Reshaping a minibinder against a LuxR-type protein

An arginine stands out on the target, an HTH luxR-type domain-containing protein from Enterobacterales. The starting design, a 74-residue minibinder with two helices, meets it with both hydrophobic and acidic side chains.

Target: MTRVLIDDENTFYRDGLWHFIKQHFALNALGPVELLESSEDNLNSSDIIVKVFQNGAASVCHYELLHRKSNSLLIGVCTGEWKTSLARLPDCLKGVLFIKRNESLKSLSKKIILAWKNSFAGNEKVRHCHECQALYFSPQEEKVVRYICSGFSVARIAWILSLNIKTISSHKRSVMHKFNLNSDAELLALMKSYEDRLTYSSGRKRFFYMSPSARELNIRHRIVERLIHTVAI

Starting design: STFAESVQRLYQMMKLVARVFSNKLNEIAEMLKKDGSKESQAKARSMLRKVAKIAKLVAEDLKEWIEFIAEEFA

Folding the sequences together gives this model.
């Protein structure tokens, strides 16, 4: 029994892909298939996992995928035109097959069959986060990105952070380059989906030992967050 | 940074706070000028209650900041 999990909000695409996989396995005598509901337990027991990847997401830590079966096939559905640095994939994504939503069924069949056969032949992989290739915001980049995503001008951000405008622009450019983003819209979408995974300190130490200047910045950020909520009323 | 610089940053934040709240209150006032219905008035009261809750939190944060500056440079 081959267990398939398709984690996609687009129900029409998800249903179409499920029926394609089911028919494809039947036609190629690859055995019975079962569709699992999306859950952490089901993710860990799946033989084929399909996830959607927006621009920049291929560089983000997907720690829930570390515990997937070592011989599982991970399929990444790309939602746009984007390049990924396959040489710098996080360990959680190692072995991923990227496909496009608009890919022909013939191309999909060829890619999935080859990847499925290679998954059985090239068995096993130890996955871990130690020195993982996942990318994160620097502390400075994180602060800048949060304000950009809240609609603040570069000049206002420069004032809030006590930095010059060129420094703010440099941080923004660094983030856009690091994650291969081409617009503020793509940055906003990445933040919406992966904010808790993009901080350098996520899952590590927090701020037990903040310096005095870090404490002042923390209070300023809290006030700015409240002003953002005020604007949204 | 110096004591004077910290006080200047606090001053600039207080100006920003005043501007944001003034703009929101003006938005509510303009909404009521254009539509004086019971529905518009109920919406305006709901918005004002939200503004009041946030204003309290901002005042507490500003107080914490003032106390921090006073402690750090005492």
């Amino acid at each position: 029994m081959t267990r398939v999990l398709i984690d996609d909000e687009n129900t029409f695409y998800r249903d179409g892909l499920w029926h394609f996989i089911k028919q494809h396995f039947a036609l190629n005598a690859l055995g019975p298939v079962e569709l699992l509901e999306s859950s952490e337990d089901n993710l860990n027991s799946s033989d084929i996992i399909v996830k959607v990847f927006q621009n920049g997401a291929a560089s983000v830590c997907h720690y829930e995928l570390l515990h997937r079966k070592s011989n599982s096939l991970l399929i990444g559905v790309c939602t746009g035109e984007w390049k990924t640095s396959l040489a710098r994939l996080p360990d959680c994504l190692k072995g991923v097959l990227f496909i496009k939503r608009n890919e022909s069924l013939k191309s999909l069949s060829k890619k999935i069959i080859l990847a499925w056969k290679n998954s059985f032949a090239g068995n096993e992989k130890v996955r871990h986060c130690h020195e993982c290739q996942a990318l994160y915001f620097s502390p400075q980049e994180e602060k800048v990105v949060r304000y950009i995503c809240s609609g603040f001008s570069v000049a206002r951000i420069a004032w809030i952070l006590s930095l010059n405008i060129k420094t703010i622009s440099s941080h923004k450019r660094s983030v856009m380059h690091k994650f291969n983003l081409n617009s503020d819209a793509e940055l906003l979408a990445l933040m919406k989906s992966y904010e808790d995974r993009l901080t350098y300190s996520s899952g590590r130490k927090r701020f037990f030992y903040m310096s005095p200047s870090a404490r002042e910045l923390n209070i300023r950020h809290r006030i700015v967050e409240r002003l953002i909520h005020t604007v949204a009323i | 940074s110096t004591f004077a610089e910290s006080v200047q940053r606090l001053y600039q934040m207080m100006k920003l706070v005043a501007r944001v709240f003034s703009n929101k209150l003006n938005e509510i006032a303009e909404m009521l000028k254009k539509d004086g219905s019971k529905e518009s008035q109920a919406k305006a009261r709901s918005m004002l209650r939200k503004v009041a809750k946030i204003a309290k939190l901002v005042a507490e944060d500003l107080k914490e900041w003032i106390e921090f500056i006073a402690e750090e440079f005492a």

All structures here are computed rather than measured, so every effect on binding is a prediction. Each mutant is built from and compared with the baseline, the best design so far. Residues numbered up to 74 are the binder's, and higher numbers are the target's.

1. Binder L16, V17 and V20 all rest on target L227, and V20 also reaches T230. What's the verdict on L16→M + V17→Y + V20→T? Result: Unfavourable, with weaker predicted binding. No reliable pose emerges, so the new contacts are unknown. Added bulk and polarity may disturb this hydrophobic patch, but no single change can be blamed.

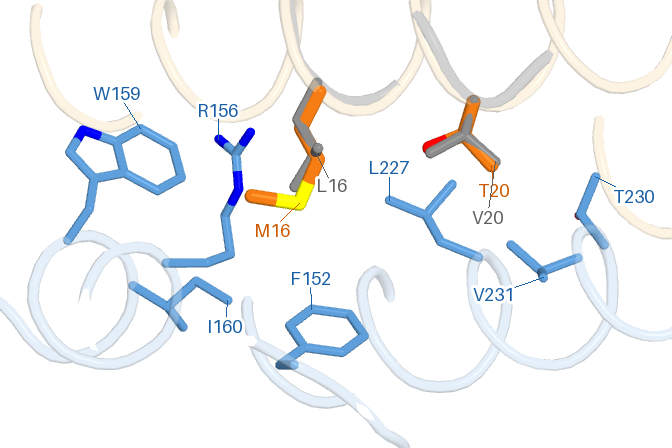
V20→T and L16→M on the baseline's pose near target W159, I160, L227 and T230, with old side chains gray, new ones orange and target residues blue. The close-ups each come from a single predicted structure, whose polar contacts are dashed; only those that persist from model to model count as bonds in the text.

2. Binder F68 lies against target P212, R215 and E216. Does F68→N send binding up, down or leave it flat? Result: Up, in the prediction, and this mutant becomes the baseline. N68 hydrogen-bonds to R215, while binder F21 gains contact with T230. A small amide probably suits these charged surroundings better than an aromatic ring.

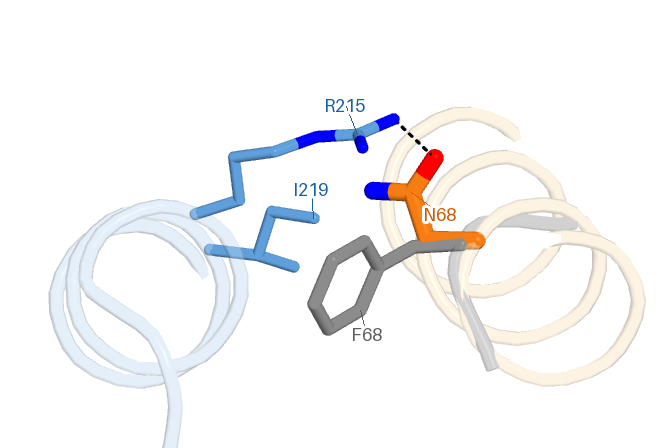
F68→N beside target R215 and I219.

3. Binder E72 has no consistent target partner in the baseline. Is E72→R good or bad for binding? Result: Bad, as modelled, so the baseline stays. R72 touches target P212 and N68 hydrogen-bonds to that proline's backbone, but these gains do not explain the decline.

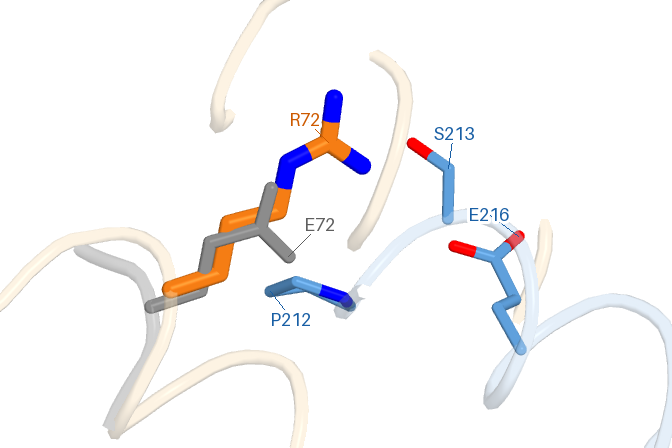
E72→R near target P212, S213 and E216.

4. Binder L16 now contacts target I160 and L227. What does L16→I do to target engagement? Result: Probably weaker engagement, and the change is dropped. I16 loses I160 and only grazes L227. Isoleucine is just as hydrophobic but branches closer to the backbone, which suggests that leucine's shape matters.

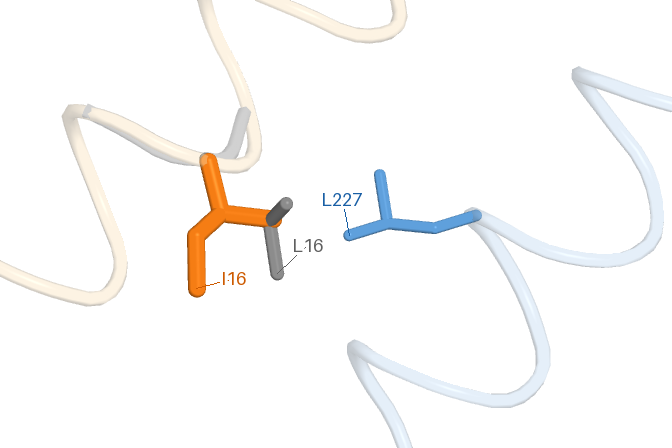
L16→I beside target L227.

5. Binder S6 only brushes target E216. True or false: with S6→A, the binder no longer binds as well as the baseline. Result: False; it is predicted to bind about as well, and the baseline stays. A6 makes no lasting contact, so the serine's hydroxyl apparently contributes little.

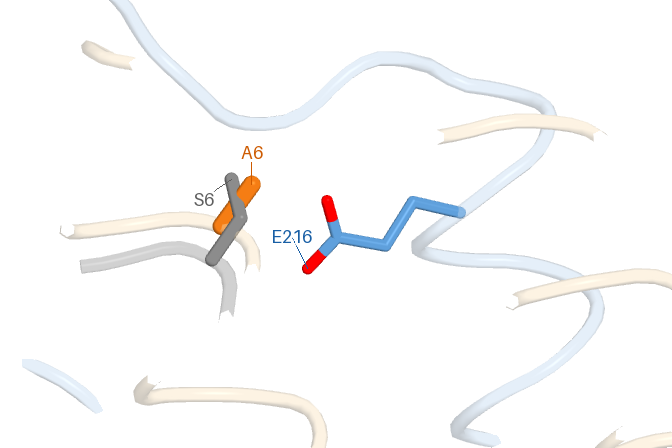
S6→A near target E216.

6. Binder M13 lies on target R220 and I223, L62 touches I223, and E64 contacts I219 and forms a salt bridge with R222. What's the verdict on M13→K + L62→V + E64→K? Result: Very unfavourable, with much weaker predicted binding and no trustworthy pose. Both lysines would bring positive charge toward target arginines, so repulsion is plausible, though the shorter valine may also contribute.

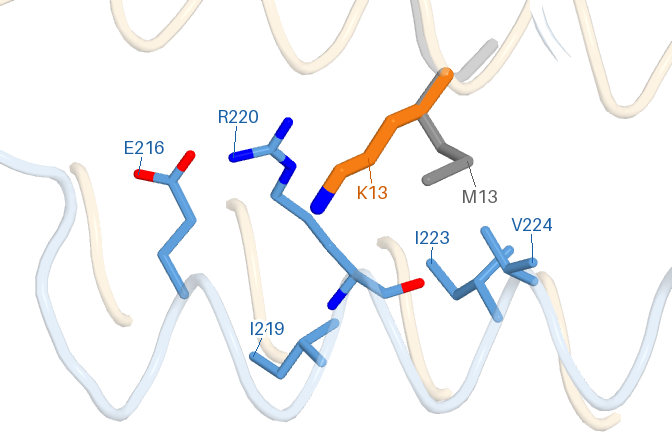
M13→K on the baseline's pose, near target R220, I223 and V224.

7. Binder Q8 has no regular partner, L16 contacts target I160 and L227, and V51 skims I233. Up, down or flat for Q8→E + L16→A + V51→L? Result: Predicted binding goes down, and none of the changes is kept. L51 settles against I233 and E8 finds no partner, while A16 hardly reaches L227. Losing the leucine at 16 is the likeliest cause, given mutant 4.

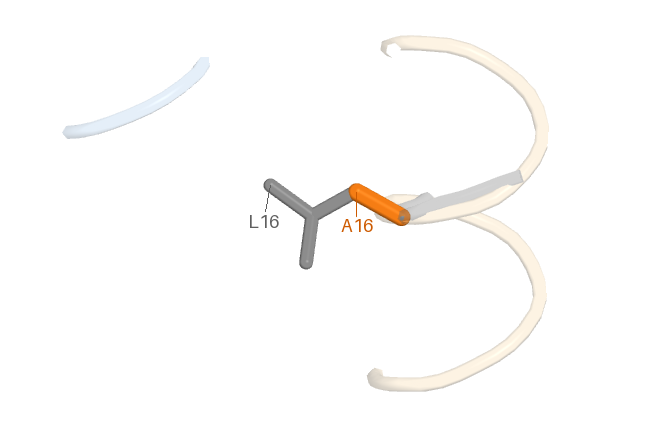
L16→A, with no target residue close enough to be drawn.

8. Binder M13 contacts target R220 and I223, F21 covers L227 and T230, and K50 rests on I233. Good or bad for binding: M13→H + F21→K + K50→A? Result: Bad, by prediction, leaving the baseline in place. A50 still touches I233, but H13 retains only R220, K21 loses its partners, and binder I54 shifts from T230 toward I233. Reduced hydrophobic coverage of the target helix could account for the decline.

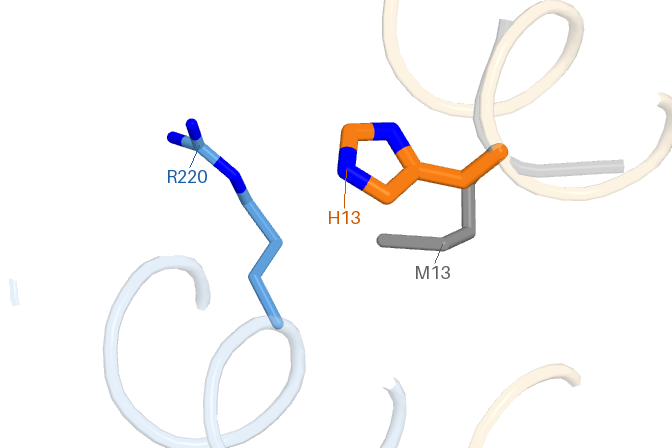
M13→H beside target R220.

9. Binder V58 touches target R226, D61 forms salt bridges with R222 and R226 while contacting I223, and N68 hydrogen-bonds to R215. How does engagement respond to V58→F + D61→Y + N68→Y? Result: Probably far weaker engagement, and the complex cannot be modelled with confidence. The rings may crowd the interface, and tyrosine cannot replace the aspartate's charge. These effects cannot be separated here.

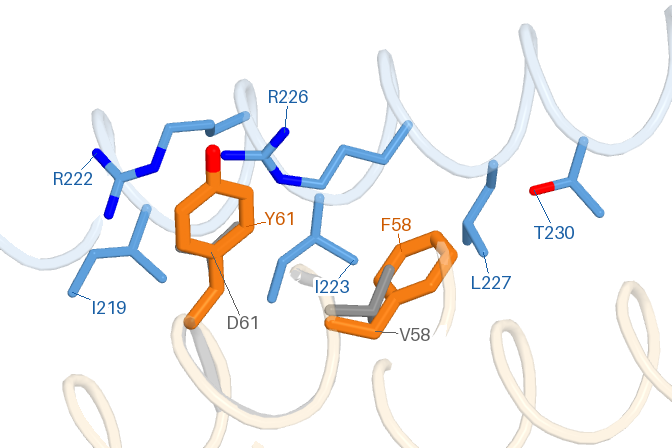
D61→Y and V58→F on the baseline's pose, near target R222, I223 and R226.

10. Binder L16 contacts target I160 and L227, E27 grazes I233, and L57 leans on R226. True or false: L16→V + E27→D + L57→E binds less well than the baseline. Result: True, it is expected to bind less well and is set aside. E57 adds a salt bridge to R226, but D27 has no stable contact and V16 scarcely meets L227. As with isoleucine and alanine, poor reach from position 16 is a likely cost.

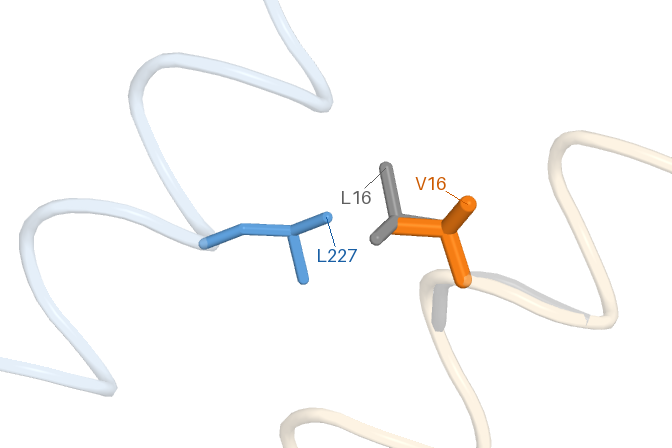
L16→V beside target L227.

11. Binder V51 skims target I233, W65 spans E216, I219, R220 and I223, and N68 hydrogen-bonds to R215. What's the verdict on V51→I + W65→L + N68→F? Result: Very unfavourable; predicted binding falls sharply. I51 remains marginal, L65 misses I223, and F68 trades the hydrogen bond for packing. Target R215 also switches its salt bridge from binder E71 to E64. Reversing mutant 2 probably hurts, and losing the broad tryptophan ring may add to it.

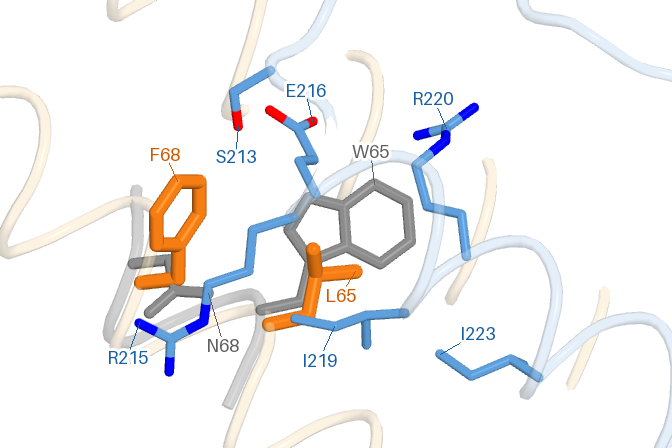
W65→L and N68→F near target R215, E216, I219, R220 and I223.

12. Binder Q8, Q12 and K15 all lack consistent target contacts. Up, down or flat for Q8→E + Q12→E + K15→Q? Result: Predicted binding goes up, and all three changes enter the baseline. E12 forms a salt bridge with target K143 and a hydrogen bond with Y147, while E8 and Q15 remain unpaired. E12 is the most visible explanation, although it is not tested alone and the more negative overall charge may help.

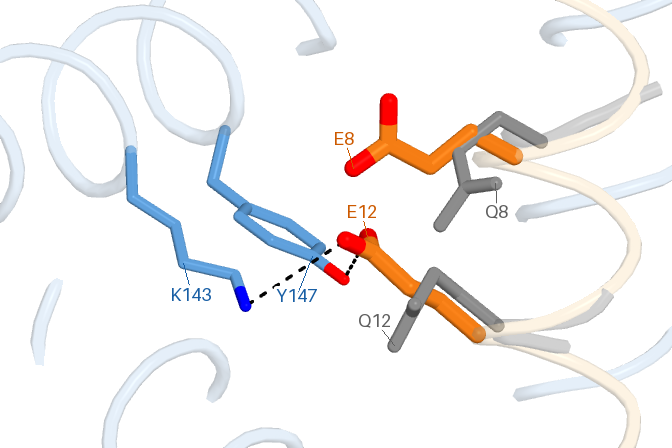
Q12→E and Q8→E near target K143 and Y147.

13. Binder S1 makes a backbone hydrogen bond with target M210, E12 pairs with K143 and Y147, and N68 bonds to R215. Good or bad for binding: S1→D + E12→K + N68→F? Result: Very bad in the prediction, so the baseline holds. D1 and K12 have no lasting partners, and F68 merely rests on P212 and R215. Binder L16 and R19 also lose their contacts with target I160 and W159, respectively. Reversing the charge beside K143 and restoring phenylalanine are both plausible causes.

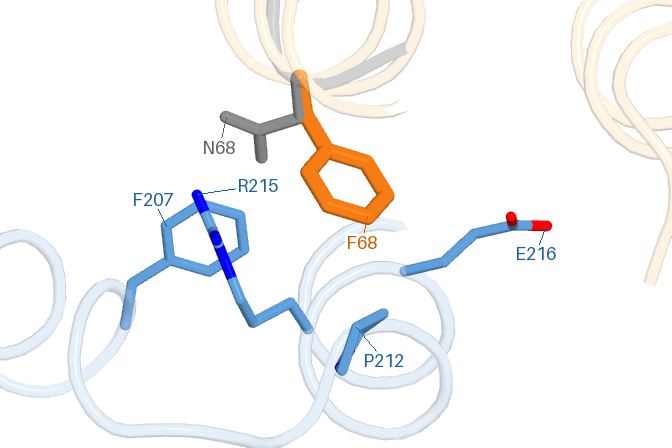
N68→F near target F207, P212, R215 and E216.

14. Binder S1 bonds to the backbone of target M210, M13 contacts R220 and I223, and I54 nestles among R226, H229 and T230. What follows for engagement from S1→M + M13→L + I54→T? Result: Probably weaker engagement, and the changes are discarded. L13 keeps the same partners, M1 makes only glancing contacts, and T54 exchanges its packing for a hydrogen bond to T230. That bond may not repay the lost packing, though the other changes could contribute.

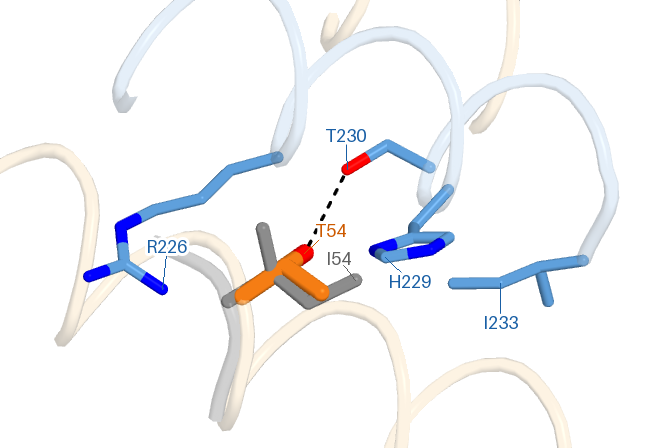
I54→T among target R226, H229, T230 and I233.

15. Binder E12 pairs with target K143 and Y147, M47 touches I233, and L57 leans on R226. True or false: E12→G + M47→S + L57→F binds less well than the baseline. Result: True, it is predicted to bind far less well and is dropped. F57 still meets R226, but G12 loses both polar partners and S47 only brushes I233. Binder R19 loses its backbone bonds to target W159 and I160, and V20 leaves W159. Glycine removes the charge and tends to destabilize helices, so it may loosen this whole edge.

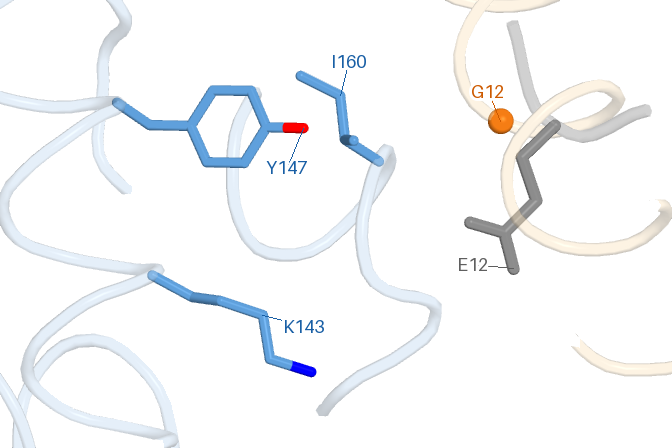
E12→G near target K143, Y147 and I160.

16. Binder R9 touches target P212 and pairs with E216 but sits near the like-charged R220. V17 rests on L227, and E72 has no regular partner. What's the verdict on R9→D + V17→L + E72→R? Result: Favourable: predicted binding improves, and this becomes the baseline. D9 forms salt bridges with R146 and R220, binder E5 also pairs with R146, and L17 stays on L227. R72 pairs with E216 and hydrogen-bonds to the S211 backbone. Since E72→R alone is unfavourable in mutant 3, it may fit here because R9 no longer claims E216. The credit cannot be assigned to one change.

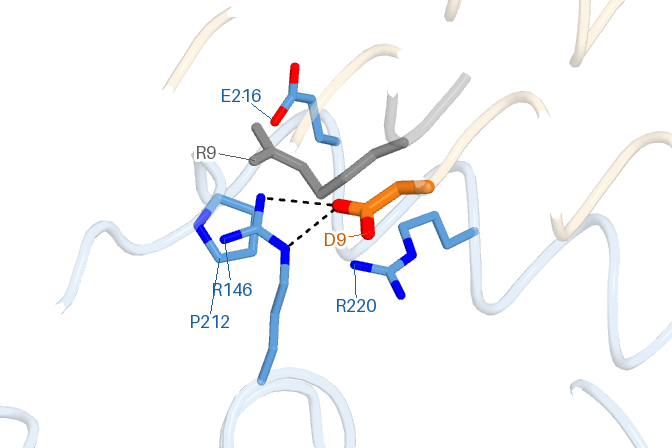
R9→D near target R146, P212, E216 and R220.

Mutant 16 is the best design overall, with a confidently modelled interface and far better predicted binding than the start. It carries Q8→E + R9→D + Q12→E + K15→Q + V17→L + F68→N + E72→R.

Final design: STFAESVEDLYEMMQLLARVFSNKLNEIAEMLKKDGSKESQAKARSMLRKVAKIAKLVAEDLKEWIENIAERFA

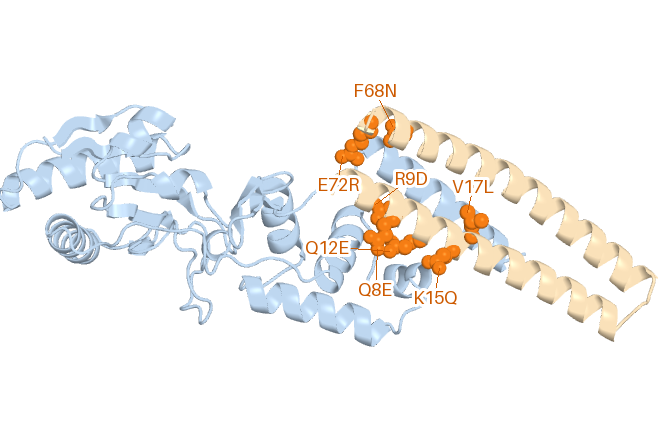
The final complex, with the target pale blue, the binder pale orange and side chains that differ from the start as orange spheres.

The predictions favor a hydrophobic center bordered by matched charges. Binder M13, L16, L17, V20 and F21 cover target I223, L227, T230 and the W159–I160 patch, with W65 over I219, R220 and I223, and I54 among R226, H229 and T230. Around them, acidic side chains face the target's positive residues: E8 and E12 at K143, D9 at R146 and R220, D61 at R222 and R226, and E64 at R215 and R222. Binder R19 and K24 hydrogen-bond to the target's backbone, though neither is varied.

Single changes give the firmest guidance: leucine over isoleucine at 16, asparagine over phenylalanine at 68, and either serine or alanine at 6. Arginine at 72 is favored only in combination, where it reaches target E216. The combined mutants argue, less directly, against lysine at 12, 13, 21 or 64, glycine at 12, aromatic rings at 58 and 61, and smaller or more polar side chains in the hydrophobic center.